# Shaping a minibinder for pyridoxamine 5'-phosphate oxidase

The surface this binder covers on pyridoxamine 5'-phosphate oxidase from Nocardia terpenica is made mostly of beta strands, with a few neighbouring loops. The binder has 67 residues, including two helices.

The target sequence is MTDLTDGRRLSPEEALRRLAGISFGRIVYTRFALINMHPADHLVDGGAIVVRAHPEGLTLTTEPQVVLYQADTIDHFTRTGWFVTATGMSEEVIDPVDRARYERFLTAHTLNTDRDDRIICIRPAITFGTVYSRLGPVLS

The binder starts as DDDDDDLSFSGLSIEEVFEEVQKEQDFLFKKLKKNLTSKQQKQAKLLFTLSVFVILDYYYFFFYPKN

Every structure and binding change here comes from a prediction, and none is measured. Each variant makes one or two swaps in the current lead, the best binder so far, and replaces it only if predicted to bind better. The starting design is the first lead, though the prediction cannot place it reliably on the target.

## 1. Q43F

Is the binder any worse after Q43F? Yes, it is predicted to bind worse. This second-helix position trades a polar amide for an aromatic ring, but neither version docks convincingly, so contacts cannot explain the drop.

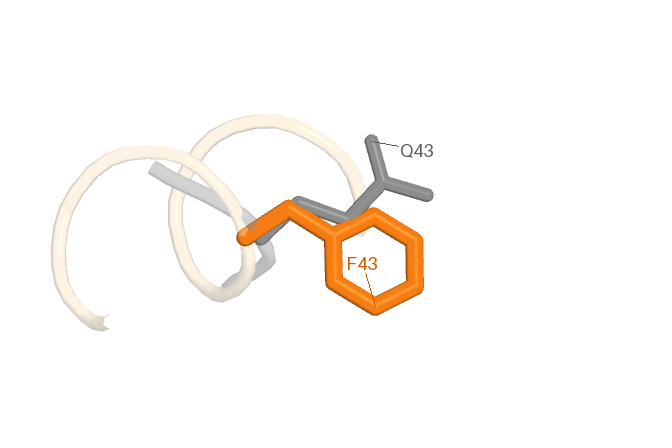
Q43F with the old binder laid onto the new pose, the old side chain gray and the new one orange; target residues, blue in these close-ups, are too distant to be drawn. Dashes in these pictures mark polar contacts in a single prediction; the text counts only contacts that most of the models share.

## 2. F29L and L36K

Are F29L and L36K together likely to gain or lose affinity? They are predicted to lose it. One shrinks a first-helix side chain, and the other puts a charge in the loop between the helices. The pose stays uncertain, and neither swap can be blamed individually.

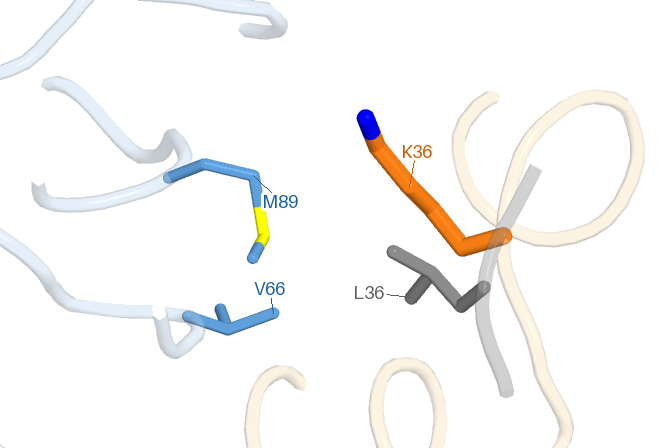
L36K with target V66 and M89.

## 3. Y58F

Can you order Y58F without worrying about losing binding? As far as the prediction goes, yes: binding should hold steady. The swap removes a hydroxyl from the second helix, but a tie between two poorly placed binders says little about that group's value.

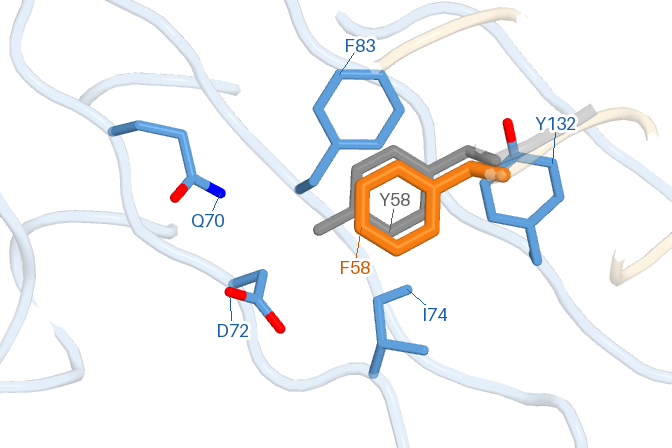
Y58F with target Q70, D72, I74, F83 and Y132.

## 4. L46Y

Does L46Y outperform the current lead? No, they are predicted to perform alike. A larger, aromatic side chain at this second-helix position still leaves the binder without a dependable placement.

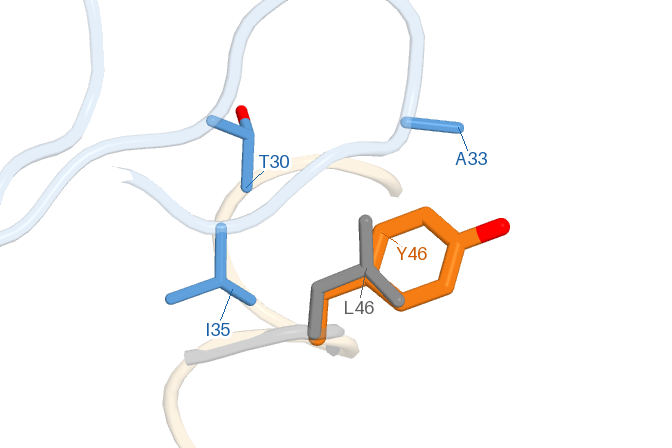
L46Y with target T30, A33 and I35.

## 5. Q25F

What verdict would you give Q25F? Neutral, as predicted binding is flat. Phenylalanine adds hydrophobic surface to the first helix, yet the pose remains unsettled.

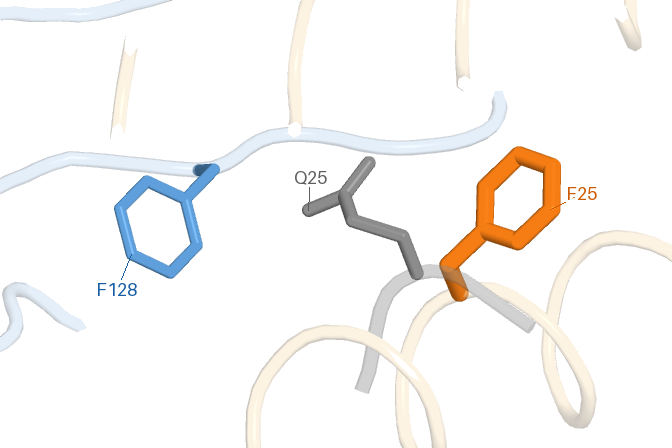
Q25F with target F128.

## 6. S51Q

Does S51Q make a worse binder than the current lead? No, it is predicted to bind better, and it becomes the lead. The binder now has a credible pose, with Q51 on the second helix resting against target L68 and T85 and hydrogen bonding to T85. Glutamine reaches farther than serine, which probably lets it pack on the strands while finding a polar partner.

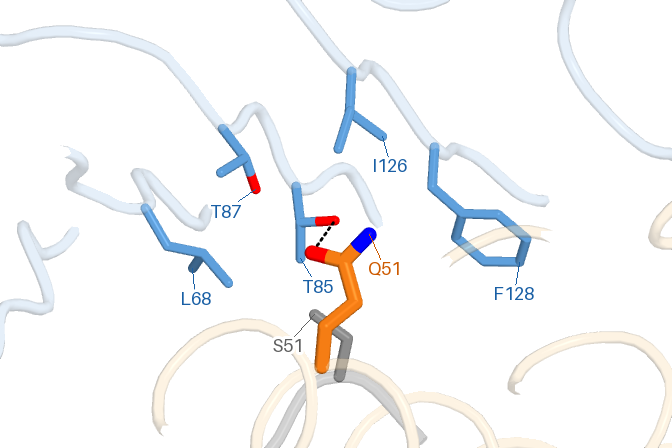
S51Q with target L68, T85, T87, I126 and F128.

## 7. L7I and F61Y

Should you expect L7I with F61Y to gain or lose affinity? The prediction is a gain, and both swaps are carried forward. In the binder's opening loop, L7 lay against target R9, whereas I7 forms a backbone-to-backbone hydrogen bond with it. Nearby, binder S8 and S10 pick up hydrogen bonds to target G7 and D6.

On the second helix, Y61 keeps phenylalanine's packing and backbone hydrogen bond to target R79, and adds a side-chain bond that its hydroxyl makes possible. Either swap could be responsible for the gain, which comes despite binder Q51 losing its bond to the side chain of target T85.

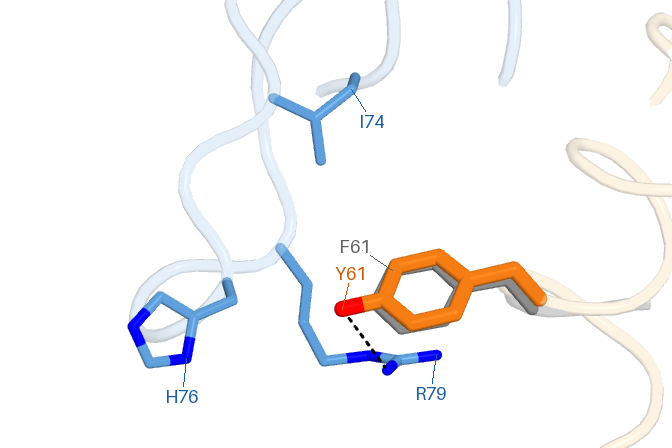
F61Y with target I74, H76 and R79.

## 8. E20I

Could you order E20I and count on keeping binding? No, predicted binding drops. Neither side chain at this first-helix position steadily touches the target. Elsewhere, some contacts appear while binder V21 leaves target F128 and binder L32 leaves target A125. The effect may be indirect, through a shift of the helix.

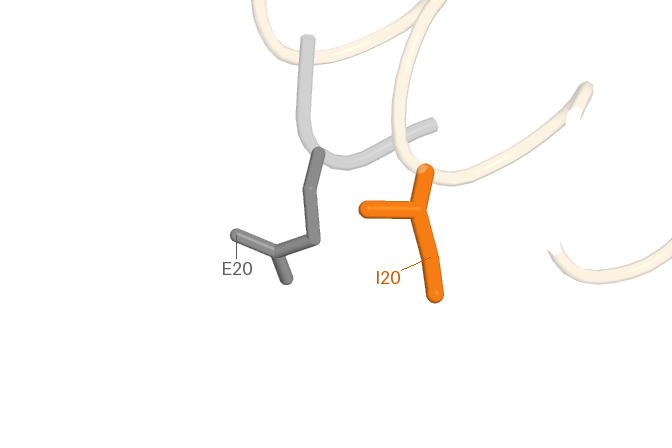
E20I, with no target residue close enough to be drawn.

## 9. Q43Y and Q51Y

Does the variant with Q43Y and Q51Y beat the current lead? No, it is predicted to underperform badly, and the reliable pose disappears. In the lead, binder Q43 lies against target Q65 and V66 and hydrogen bonds to the V66 backbone. Binder Q51 contacts target L68, T85 and F128 and bonds to the backbone of T85 and I126.

A glutamine amide can both donate and accept hydrogen bonds, which suits exposed backbone. Bulky, rigid tyrosines probably cannot copy that geometry, though this variant does not separate the two swaps.

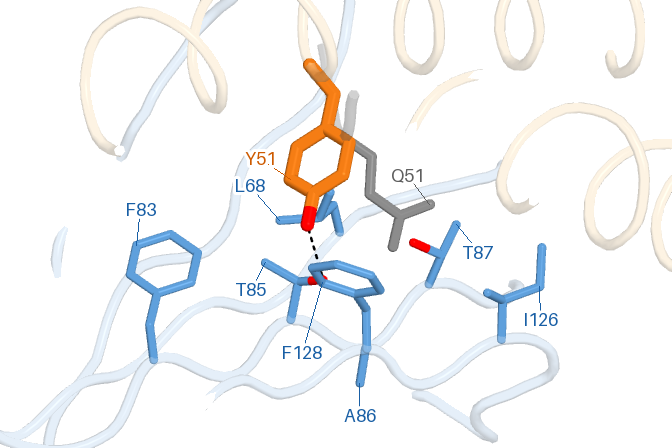
Q51Y with target L68, F83, T85, A86, T87, I126 and F128.

## 10. E24Q and L28M

How would you judge E24Q with L28M? Neutral, with predicted binding unchanged. On the first helix, Q24 replaces the salt bridge to target R9 with a hydrogen bond and still touches target F128. M28 meets target I126 just as leucine did. Both swaps preserve their partners, which may explain the tie.

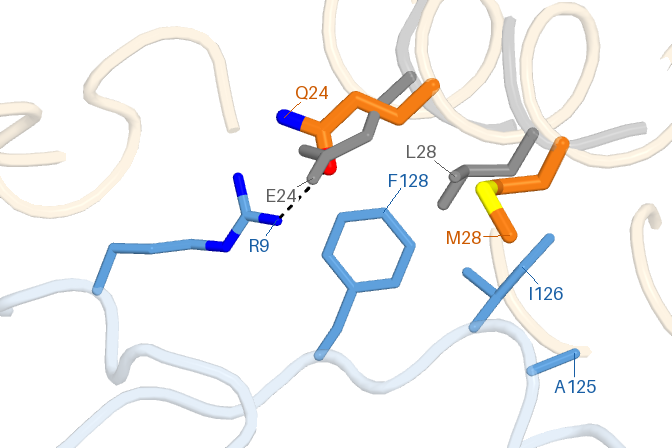
E24Q and L28M with target R9, A125, I126 and F128.

## 11. N67Q

Is the binder worse off with N67Q? Yes, it is predicted to bind worse. This last residue has no lasting target contact in either form. At the other end of the chain, binder I7 and S8 lose their hydrogen bonds to target R9 and G7, but the contacts do not reveal why a slightly longer amide would cause that.

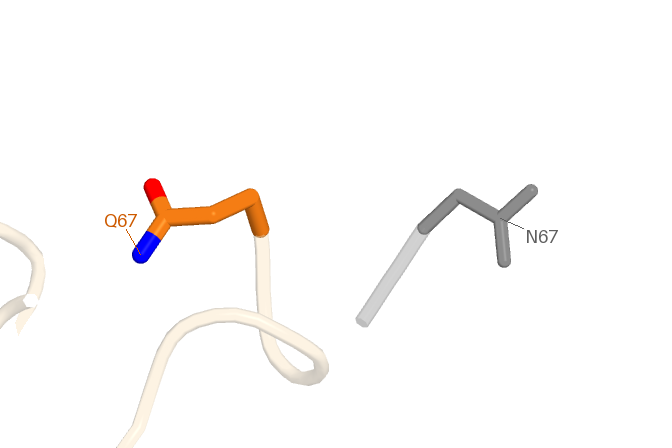
N67Q with the old binder laid onto the new pose and no target residue near enough to show.

## 12. Y59W

Is Y59W likely to raise or lower affinity? It is predicted to lower it. Y59, on the second helix, only grazes target Y132, and the larger tryptophan finds no steady partner. Among other shifts, binder E24 and L32 lose touch with target F128 and A125, so the extra bulk may disturb how the helices sit.

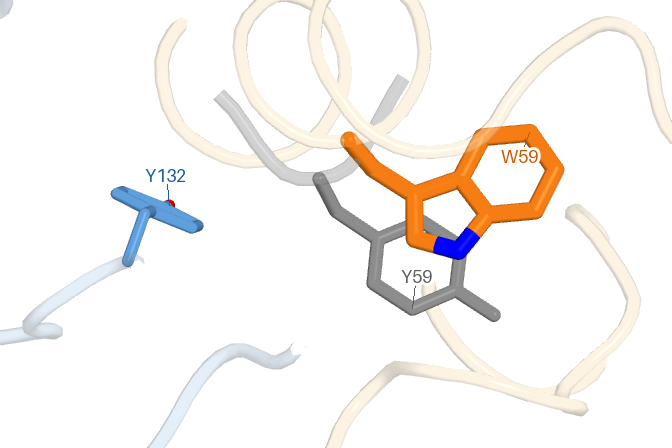
Y59W with target Y132.

## 13. S10N and E24V

Can you order S10N with E24V without risking binding? No, predicted binding falls sharply and the pose becomes uncertain. In the lead, loop residue S10 hydrogen bonds to target D6, while binder E24 pairs with target R9 and touches target F128. Valine is short and cannot hydrogen bond through its side chain, unlike the glutamine tolerated in variant 10. That is a plausible cause, but S10N may contribute too.

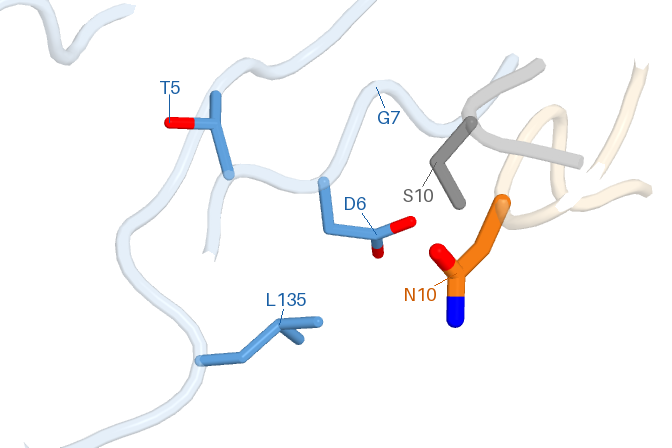
S10N with target T5, D6, G7 and L135.

## 14. F48M

Does F48M outperform the current lead? Yes, it is predicted to, and it takes over as lead. On the second helix, F48 touched target T87 and I126, while M48 keeps only I126. Binder Q51 now hydrogen bonds to T87, and binder L47 takes up contact with target L68 as binder L50 loses it. The slimmer, flexible methionine may leave its neighbours room to settle.

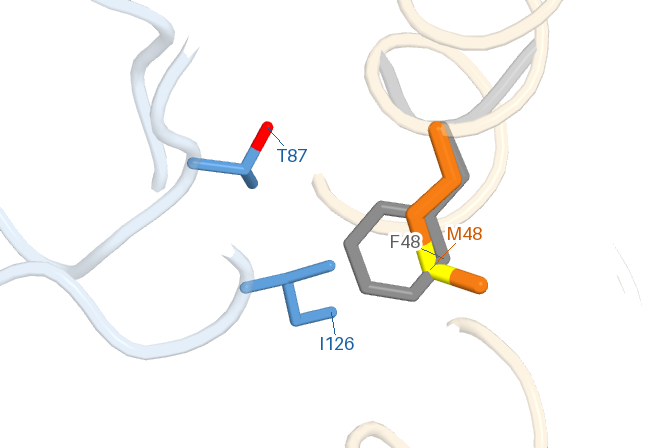
F48M with target T87 and I126.

## 15. K66P

What is your verdict on K66P? Neutral, since predicted binding stays level. K66, in the binder's tail, sits near the like charge of target R79, and proline removes that pairing without adding a contact. The repulsion seems to cost little, and the lead keeps its lysine.

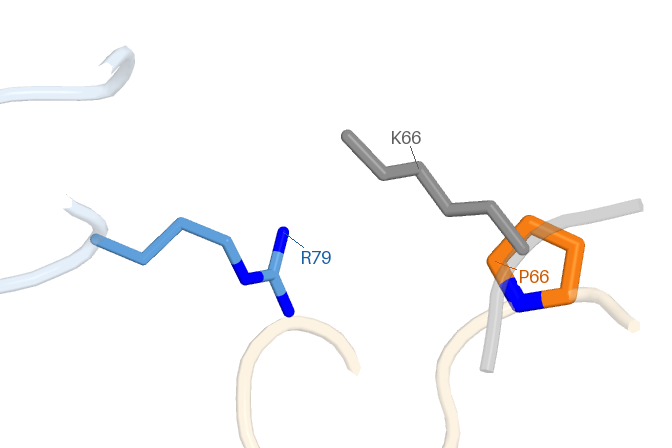
K66P with target R79.

## 16. V54I and Y59H

Do V54I and Y59H leave you with a worse binder? No, it is predicted to bind better, and both second-helix swaps join the lead. V54 touched target F83, whereas the larger I54 rests on target L68 and Q70. H59 just brushes target Y132, as tyrosine did.

Binder Y58 gives up its contact with target Y132 and gains hydrogen bonds to target Q70 and D72. A snugger fit around position 54 could explain the improvement, but neither swap is tested alone.

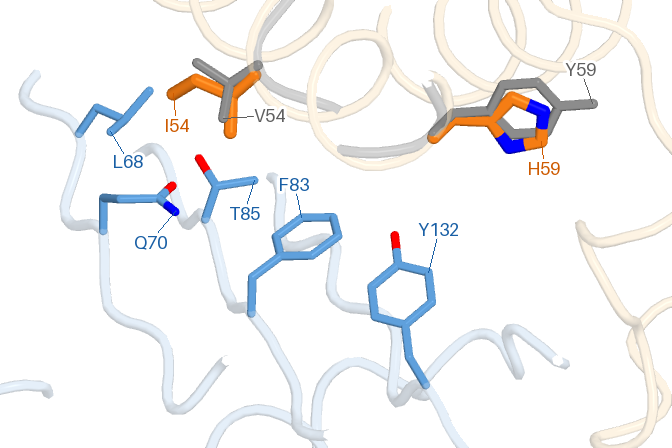
V54I and Y59H with target L68, Q70, F83, T85 and Y132.

## 17. I55A

Will I55A tend to gain or lose affinity? It is predicted to lose a great deal. I55, on the second helix, spans target F83, T85 and F128, while alanine reaches only F128. Binder I54 moves onto F83 and T85, apparently without compensating, and binder Q51 loses its bond to the target T85 backbone. A lone methyl group probably leaves this largely hydrophobic patch underfilled.

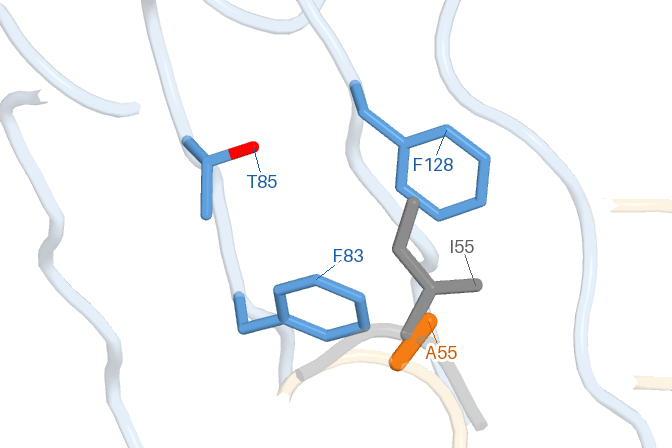
I55A with target F83, T85 and F128.

## 18. I55P and K66P

Is I55P with K66P safe to order if you want to keep binding? No, predicted binding drops steeply. P55 still touches target F83 and F128 but loses T85, and P66 again has no steady partner. Because K66P alone was neutral in an earlier lead, I55P is the likelier cause. Proline offers less reach than isoleucine and lacks the backbone NH that a helix relies on.

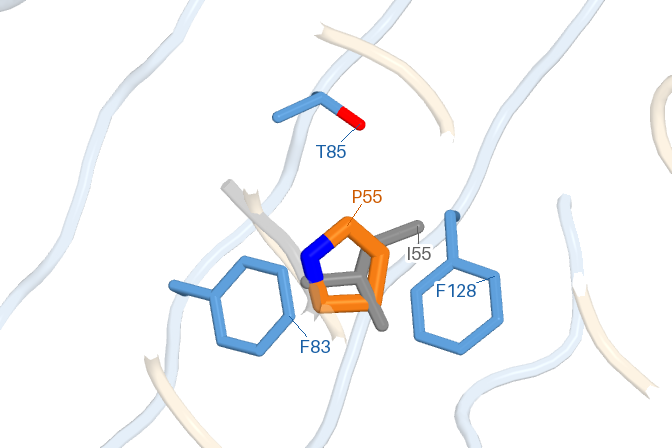
I55P with target F83, T85 and F128.

## The resulting design

The best design is variant 16, which carries L7I, F48M, S51Q, V54I, Y59H and F61Y. It has a confident modelled interface and is predicted to bind far better than the start.

Its sequence is DDDDDDISFSGLSIEEVFEEVQKEQDFLFKKLKKNLTSKQQKQAKLLMTLQVFIILDYHYYFFYPKN

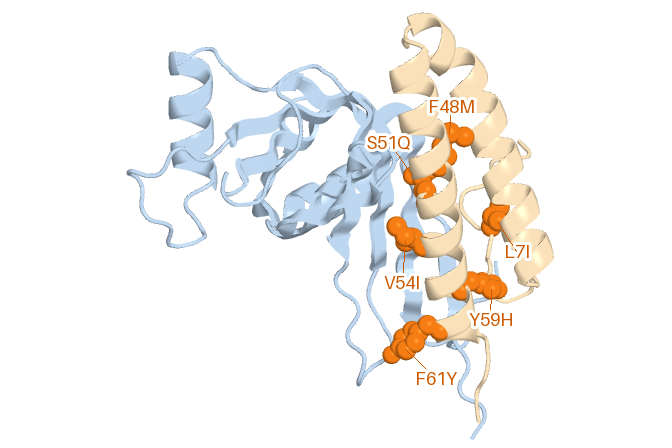
The final complex, with the target pale blue, the binder pale orange and side chains that differ from the start as orange spheres.

## What this target wants

The predictions favor a helix laid across the target's strands and anchored by glutamines. Binder Q51 bonds to target T87 and the backbone of T85 and I126, while binder Q43 bonds to the target V66 backbone. Around them, aliphatic side chains supply the packing: binder L47 on the patch around target V28 and V66, binder I54 on target L68, and binder I55 across target F83, T85 and F128. Methionine is favored over phenylalanine at binder position 48.

Farther along, the modelled interface uses aromatics, with binder Y58 bonding to target Q70 and D72, and binder Y61, F62 and F63 covering the region around target R79 and Y132. The first helix covers target A125, I126 and F128, and a long polar side chain at binder position 24 appears to suit target R9. Binder residues 7 to 10 add hydrogen bonds to the target's first strand.

The predictions argue against aromatics replacing the anchoring glutamines, alanine or proline at 55, tryptophan at 59, and S10N combined with E24V. They also advise care away from the interface, since E20I and N67Q each weaken predicted binding without steadily touching the target.